# Tuning a minibinder against soybean auxin-induced protein 6B

The target is auxin-induced protein 6B from soybean (Glycine max). Its site combines a helical stretch bearing leucines and acidic residues with a short strand and neighboring loops. All structures and binding effects described here are inferred by computation, not observed in experiments.

Target sequence: MGFRLPGIRKASFSANQASSKAVDVEKGYLAVYVGEKMRRFVIPVSYLNKPSFQDLLSQAEEEFGYHHPNGGLTIPCSEDVFQHITSFLN

Starting minibinder, 74 residues: NPPGESKEARKERKMKFLRNLGPDIVASVRKLGLEDYREEIINGFTNIVYRIMKGVPKEDADKVIEEFISLLFQ

Co-folded model of the target and the binder:
Amino acid sequence: MGFRLPGIRKASFSANQASSKAVDVEKGYLAVYVGEKMRRFVIPVSYLNKPSFQDLLSQAEEEFGYHHPNGGLTIPCSEDVFQHITSFLN
Amino acid sequence: NPPGESKEARKERKMKFLRNLGPDIVASVRKLGLEDYREEIINGFTNIVYRIMKGVPKEDADKVIEEFISLLFQ
């Protein structure tokens, strides 16, 4: 039984290209802006149906109230809370 | 919740939050080309509205949802 991985991709080619900001958002993702610094995150649209994400929005409404300036989805909670909650949603 | 907030003020705060969240989502759909995800997005927004407006009359929540759907399909 011959073991060889045909089609090994050239590692030297991809050394410094892949990270173009222009390709950050794939289909089915939303951009959200979080916290006082309005840090940009991307989340799957499916997160809108996740109970813990809905609780995050409910708590943000109760603690901070309304906020939003820029036509993008804006969540007024802290970045730490956002990242903690979303880390469980993969 | 602010201390001493009346039921009417609480309702208005929640409706205002959702009436800004909804258009923000619509703007994202247009900017990011998410038209194929409208049904999933409507379902999510609907659940968010009912969760946030728990304890507020259902007709007010339904109005917010109908406004969102109308905007989403403009």

Each trial mutates the parent sequence, meaning the best binder so far, and is compared with it. Residues belong to the binder unless labeled as the target's.

## The two contact helices and their connecting loop

Trial 1 changes Asp24 to Tyr in the first helix and Arg51 to His in the second. Asp24 lies against target Gly72 and Leu73, while Arg51 hydrogen-bonds to target Gln54 and forms a salt bridge with target Asp55. Predicted binding is weaker. Tyr24 adds a hydrogen bond to the backbone of target Ala31, but His51 trades the salt bridge for a hydrogen bond, a loss that may outweigh the gain.

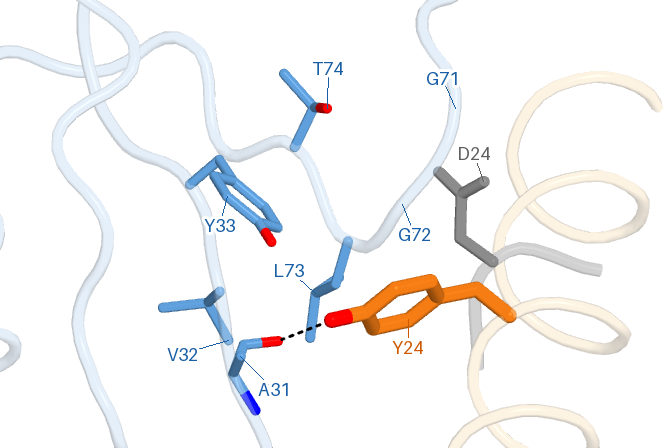
Asp24 to Tyr near target Ala31, Gly72 and Leu73, with the old side chain gray, the new one orange and target residues blue. Only one of the repeated predictions is pictured each time, with dashes for its possible hydrogen bonds; some don't hold up in repeat predictions, and the text doesn't count them.

Trial 2 combines Tyr37 to Leu with Ile48 to Trp. Tyr37, in the loop, touches target Lys27, Gly28 and Val45, and Ile48 meets target Leu48, Gln54 and Leu57. The variant ranks far worse and cannot be placed reliably on the target. Tryptophan may be too bulky here, though its effect is not isolated.

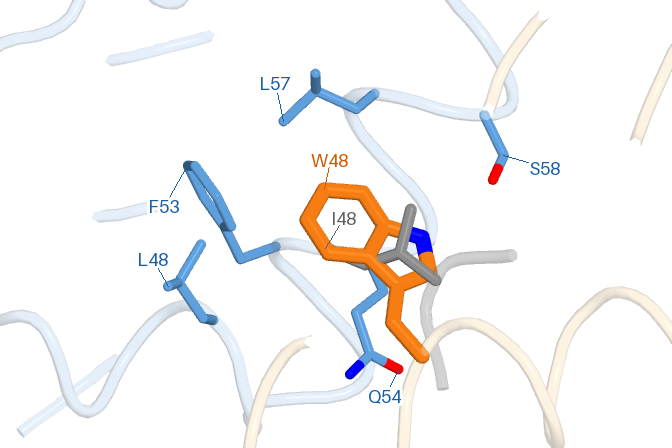
Ile48 to Trp beside target Leu48, Gln54 and Leu57.

Trial 3 changes Leu34 to Val, Gly44 to Arg and Asn47 to Gln. Leu34 rests on target Gly28 and Leu30, and the other two hydrogen-bond to target Asn49. The combination is predicted to be severely damaging. No dependable binding geometry emerges, but arginine in place of a closely approaching glycine could crowd the interface.

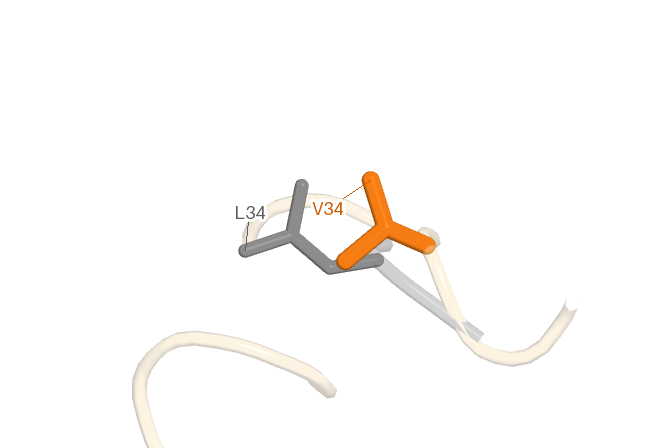
Leu34 to Val, with the old binder overlaid on the new pose and no target residue near enough to draw.

Trial 4 changes only Leu21 to Phe, at a first-helix position touching target Leu73. Predicted binding is stronger, and this becomes the parent sequence. The ring keeps that contact and also reaches target Leu57, probably filling the hydrophobic space between the two leucines more fully.

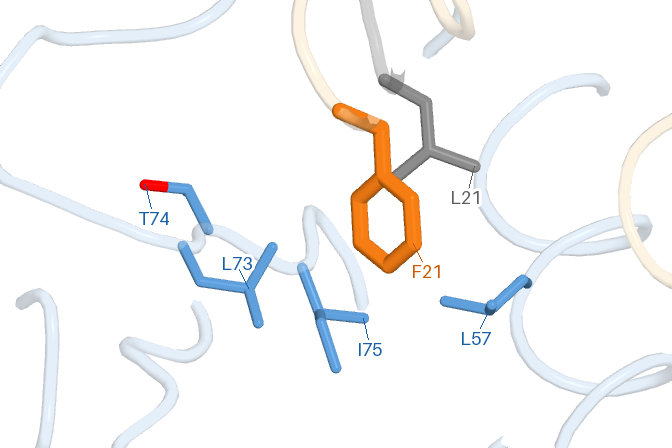
Leu21 to Phe with target Leu57 and Leu73.

Trial 5 changes Asn1 to Pro, Asn20 to Phe and Phe21 to Leu. Asn1 grazes target Glu62, Asn20 touches target His68, and Phe21 spans the two target leucines. The set is predicted to be tolerated, with no gain. Leu21 loses target Leu57 while Phe20 adds target Tyr66, so the effects may cancel.

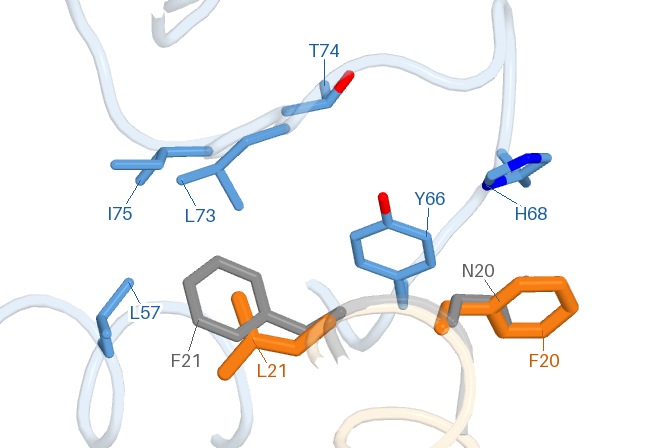
Phe21 to Leu and Asn20 to Phe near target Leu57, Tyr66, His68 and Leu73.

## The target's strand and histidine-bearing loop

Trial 6 pairs Leu32 to Phe with Asp36 to Glu. Leu32, late in the first helix, contacts target Ala22 and Val25, while Asp36 has no lasting partner. The pair underperforms in silico. Glu36 gains a salt bridge to target Lys27, but Phe32 loses steady contact, suggesting that the ring fits this edge poorly.

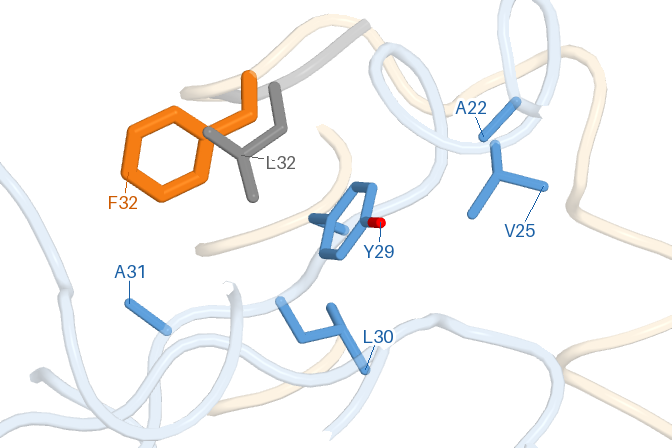
Leu32 to Phe near target Ala22, Val25 and Tyr29.

Trial 7 changes Asn20 to Ser, Leu32 to Asn and Glu35 to Asp. Asn20 touches target His68, Leu32 touches target Ala22 and Val25, and Glu35 makes no stable contact. The ranking is about the same. Ser20 hydrogen-bonds to target His68 and Asn32 to the backbone of target Tyr29, perhaps offsetting packing lost by the binder's loop.

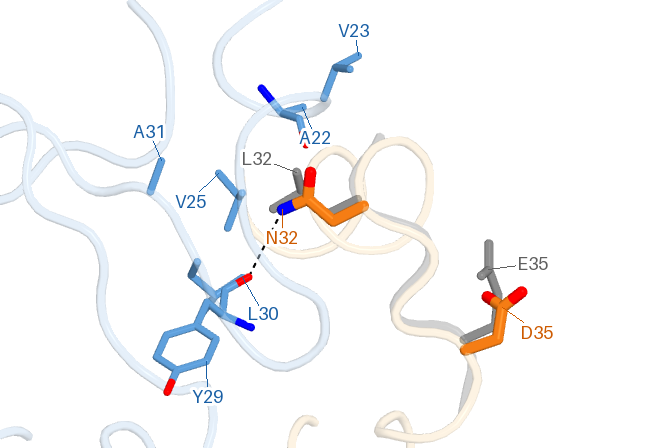
Leu32 to Asn and Glu35 to Asp with target Ala22, Val25 and Tyr29.

## The target's helical face and its flanks

Trial 8 changes Asn20 to Phe, Phe21 to Leu and Gly44 to Ala. Their existing target partners are His68, the Leu57 and Leu73 pair, and Asn49, respectively. The variant ranks worse. Phe20 moves to target Tyr66 and Ala44 meets target Leu48 and Asn49, but Leu21 falls short of target Leu57, a plausible contributor to the decline.

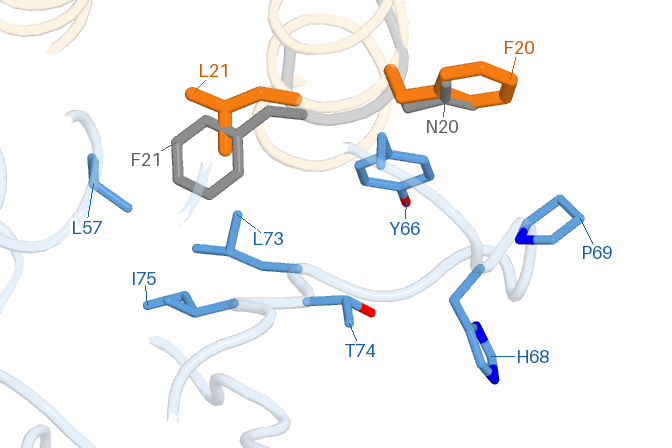
Phe21 to Leu and Asn20 to Phe beside target Leu57, Tyr66 and Leu73.

Trial 9 changes Glu40 to Thr and Ile52 to Thr in the second helix. Glu40 has a backbone hydrogen bond with target Asn49, and Ile52 touches target Leu57, Ser58 and Glu61. Predicted binding is essentially unchanged. Thr40 preserves the bond, while Thr52 retains only target Glu61, hinting that some packing here is dispensable.

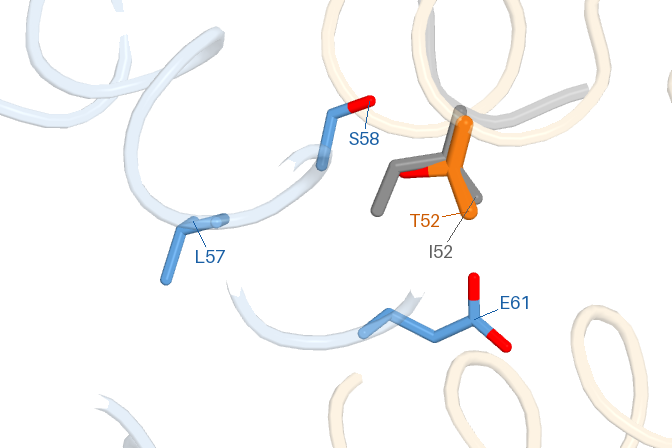
Ile52 to Thr with target Leu57, Ser58 and Glu61.

Trial 10 changes Asn20 to Thr, Tyr37 to Leu and Ile48 to Leu. Asn20 meets target His68; Tyr37 covers target Lys27, Gly28 and Val45; and Ile48 meets target Leu48, Gln54 and Leu57. Together the mutations are predicted to be damaging. Thr20 shifts to target Pro69, Leu37 keeps only target Val45, and binder Leu48 misses target Leu48. Thinner packing is a likely cause.

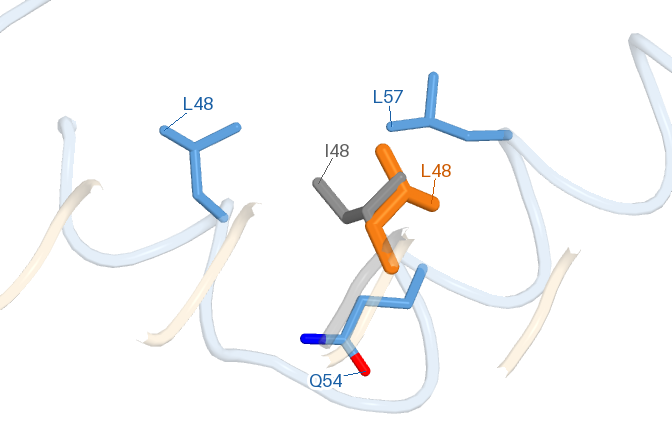
Ile48 to Leu facing target Leu48, Gln54 and Leu57.

Trial 11 pairs Phe21 to Gln with Asp24 to Met. Both original residues touch target Leu73, with Phe21 also on target Leu57 and Asp24 on target Gly72. Predicted binding is far weaker. Gln21 hydrogen-bonds to the backbone of target Leu73 and Thr74 but leaves target Leu57, and Met24 and Ile25 both lose target Leu73. The new polar bonds apparently cannot replace this hydrophobic cluster.

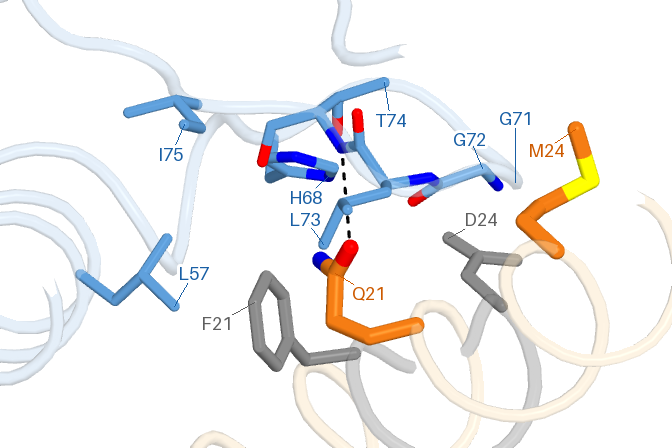
Phe21 to Gln and Asp24 to Met near target Leu57, Gly72 and Leu73.

Trial 12 changes Asn1 to Pro, Leu32 to Gln and Gly44 to Ala. Asn1 brushes target Glu62, Leu32 contacts target Ala22 and Val25, and Gly44 bonds to target Asn49. The variant outperforms in silico, and all three mutations enter the parent sequence. Gln32 keeps target Val25 and hydrogen-bonds to the backbone of target Tyr29 and Ala31, while Ala44 sits against target Leu48 and Asn49. Pro1 remains peripheral. An amide suits exposed backbone groups, so Gln32 may help, but no mutation can be credited alone.

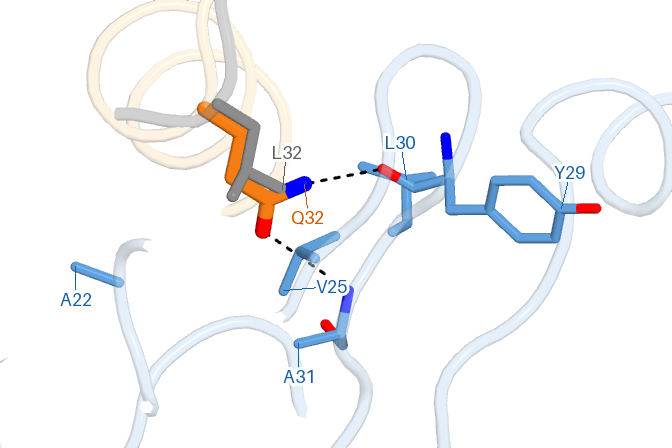
Leu32 to Gln beside target Val25, Tyr29 and Ala31.

## Polar contacts and the rim

Trial 13 changes Arg13 to Asn, Phe21 to Ser and Arg51 to Lys. Arg13 pairs with target Glu61 and Glu62, Phe21 spans target Leu57 and Leu73, and Arg51 pairs with target Asp55. The variant ranks about level with the parent sequence. Lys51 keeps its salt bridge, Asn13 meets target Tyr66, and Ser21 touches target Leu73. The binder shifts, and new contacts from its N-terminal end to target Phe64 and His67 may compensate for the lost ring and charge pairs.

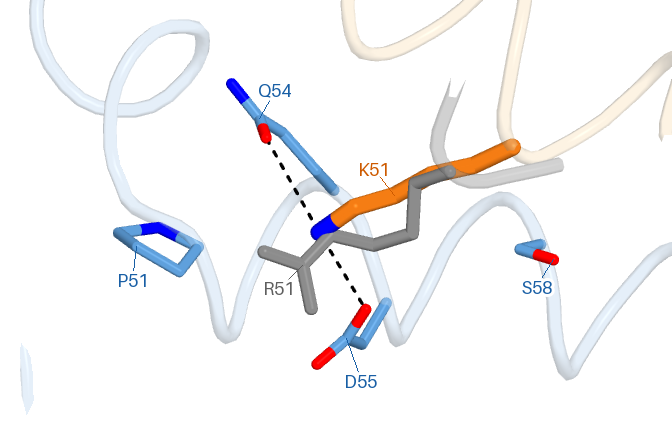
Arg51 to Lys with target Gln54, Asp55 and Ser58.

Trial 14 combines Asp24 to Asn with Lys58 to Arg. Asp24 hydrogen-bonds to target His68 and lies against target Gly72 and Leu73, while Lys58, in the third helix, has no persistent contact. The pair is predicted to be slightly advantageous and is carried forward. Asn24 keeps the packing and bonds to the backbone of target Gly72 instead, and Arg58 stays unengaged. A neutral amide may suit this loop, though the two effects are not separated.

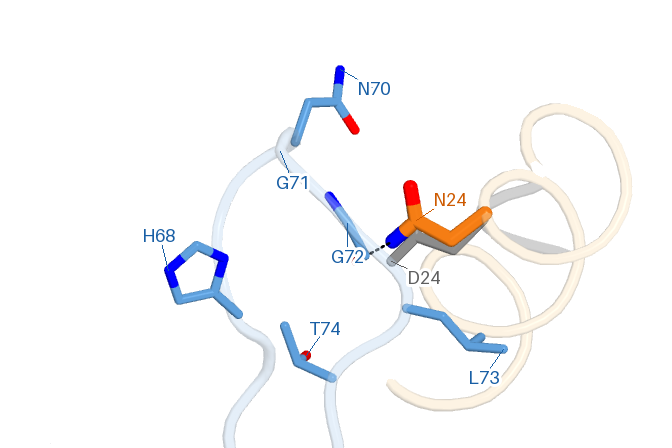
Asp24 to Asn near target His68, Gly72 and Leu73.

Trial 15 changes Asn43 to His, where the second helix only skims target Asn49. Predicted binding holds steady. His43 hydrogen-bonds to that residue as Asn47 stops doing so, probably an even exchange.

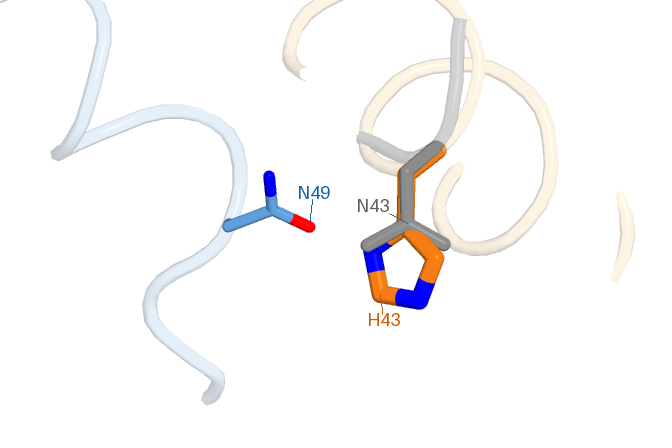
Asn43 to His beside target Asn49.

Trial 16 changes Pro23 to Ala in the first helix and Thr46 to Arg in the second, neither in steady contact with the target. The variant ranks worse. The new residues are equally unengaged, so contacts do not explain the result.

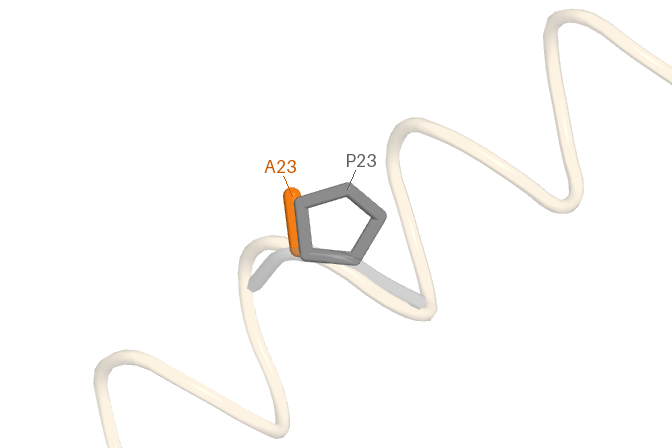
Pro23 to Ala, with no target residue near enough to draw.

Trial 17 changes Lys7 to Pro and Asn20 to Asp in the first helix. Lys7 has no regular partner, and Asn20 now only grazes target His68 and Thr74. The pair is predicted to be tolerated but is not kept. Pro7 and Asp20 remain just as peripheral, which may explain the lack of change.

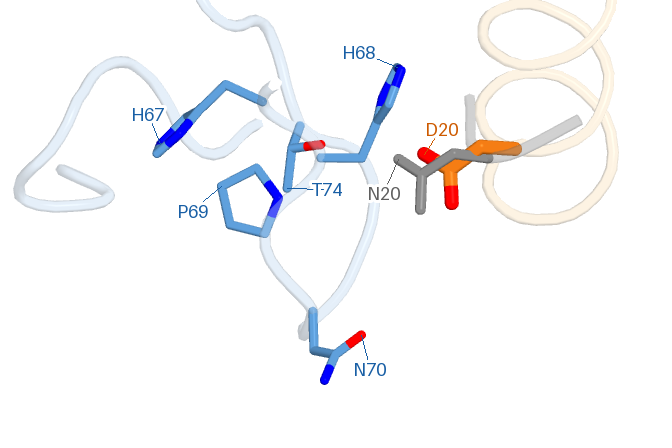
Asn20 to Asp near target His68 and Thr74.

## The whole interface

The best design comes from trial 14 and ranks far better than the start, with a confidently predicted interface. It carries Asn1 to Pro, Leu21 to Phe, Asp24 to Asn, Leu32 to Gln, Gly44 to Ala and Lys58 to Arg.

Final sequence: PPPGESKEARKERKMKFLRNFGPNIVASVRKQGLEDYREEIINAFTNIVYRIMKGVPREDADKVIEEFISLLFQ

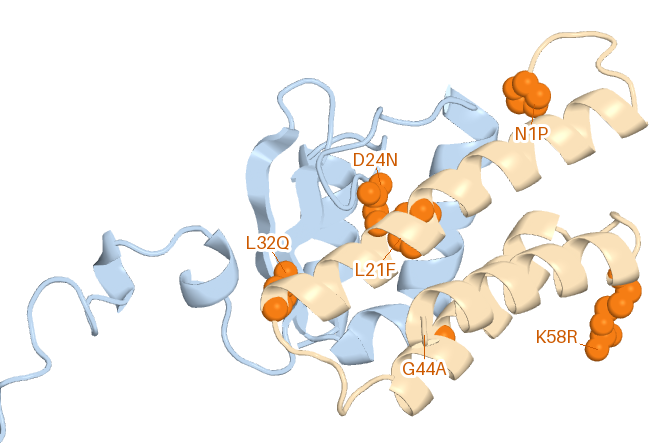
The final complex, with the target pale blue, the binder pale orange and side chains that differ from the start as orange spheres.

The predictions favor hydrophobic cover over target Leu57 and Leu73, supplied by Phe21, Ile25, Ile48 and Ile52, with Leu34 and Tyr37 extending the interface around target Gly28. Phe21 is the only gain traced to a single mutation, although smaller residues there can break even alongside other changes. At the edges, the favored designs offer amides at positions 24 and 32 to the target's backbone and keep position 44 small. Positive side chains face the acidic patches: Arg10, Arg13 and Lys14 around target Glu61 and Glu62, and arginine or lysine at position 51 for target Asp55.

The predictions disfavor designs with bulky residues at positions 24, 44 or 48, phenylalanine at 32, leucine at 37, glutamine at 21 or histidine at 51. These cautions all come from combined mutations, so none is established alone. Even positions without target contacts, such as 23 and 46 changed together, can carry a predicted cost.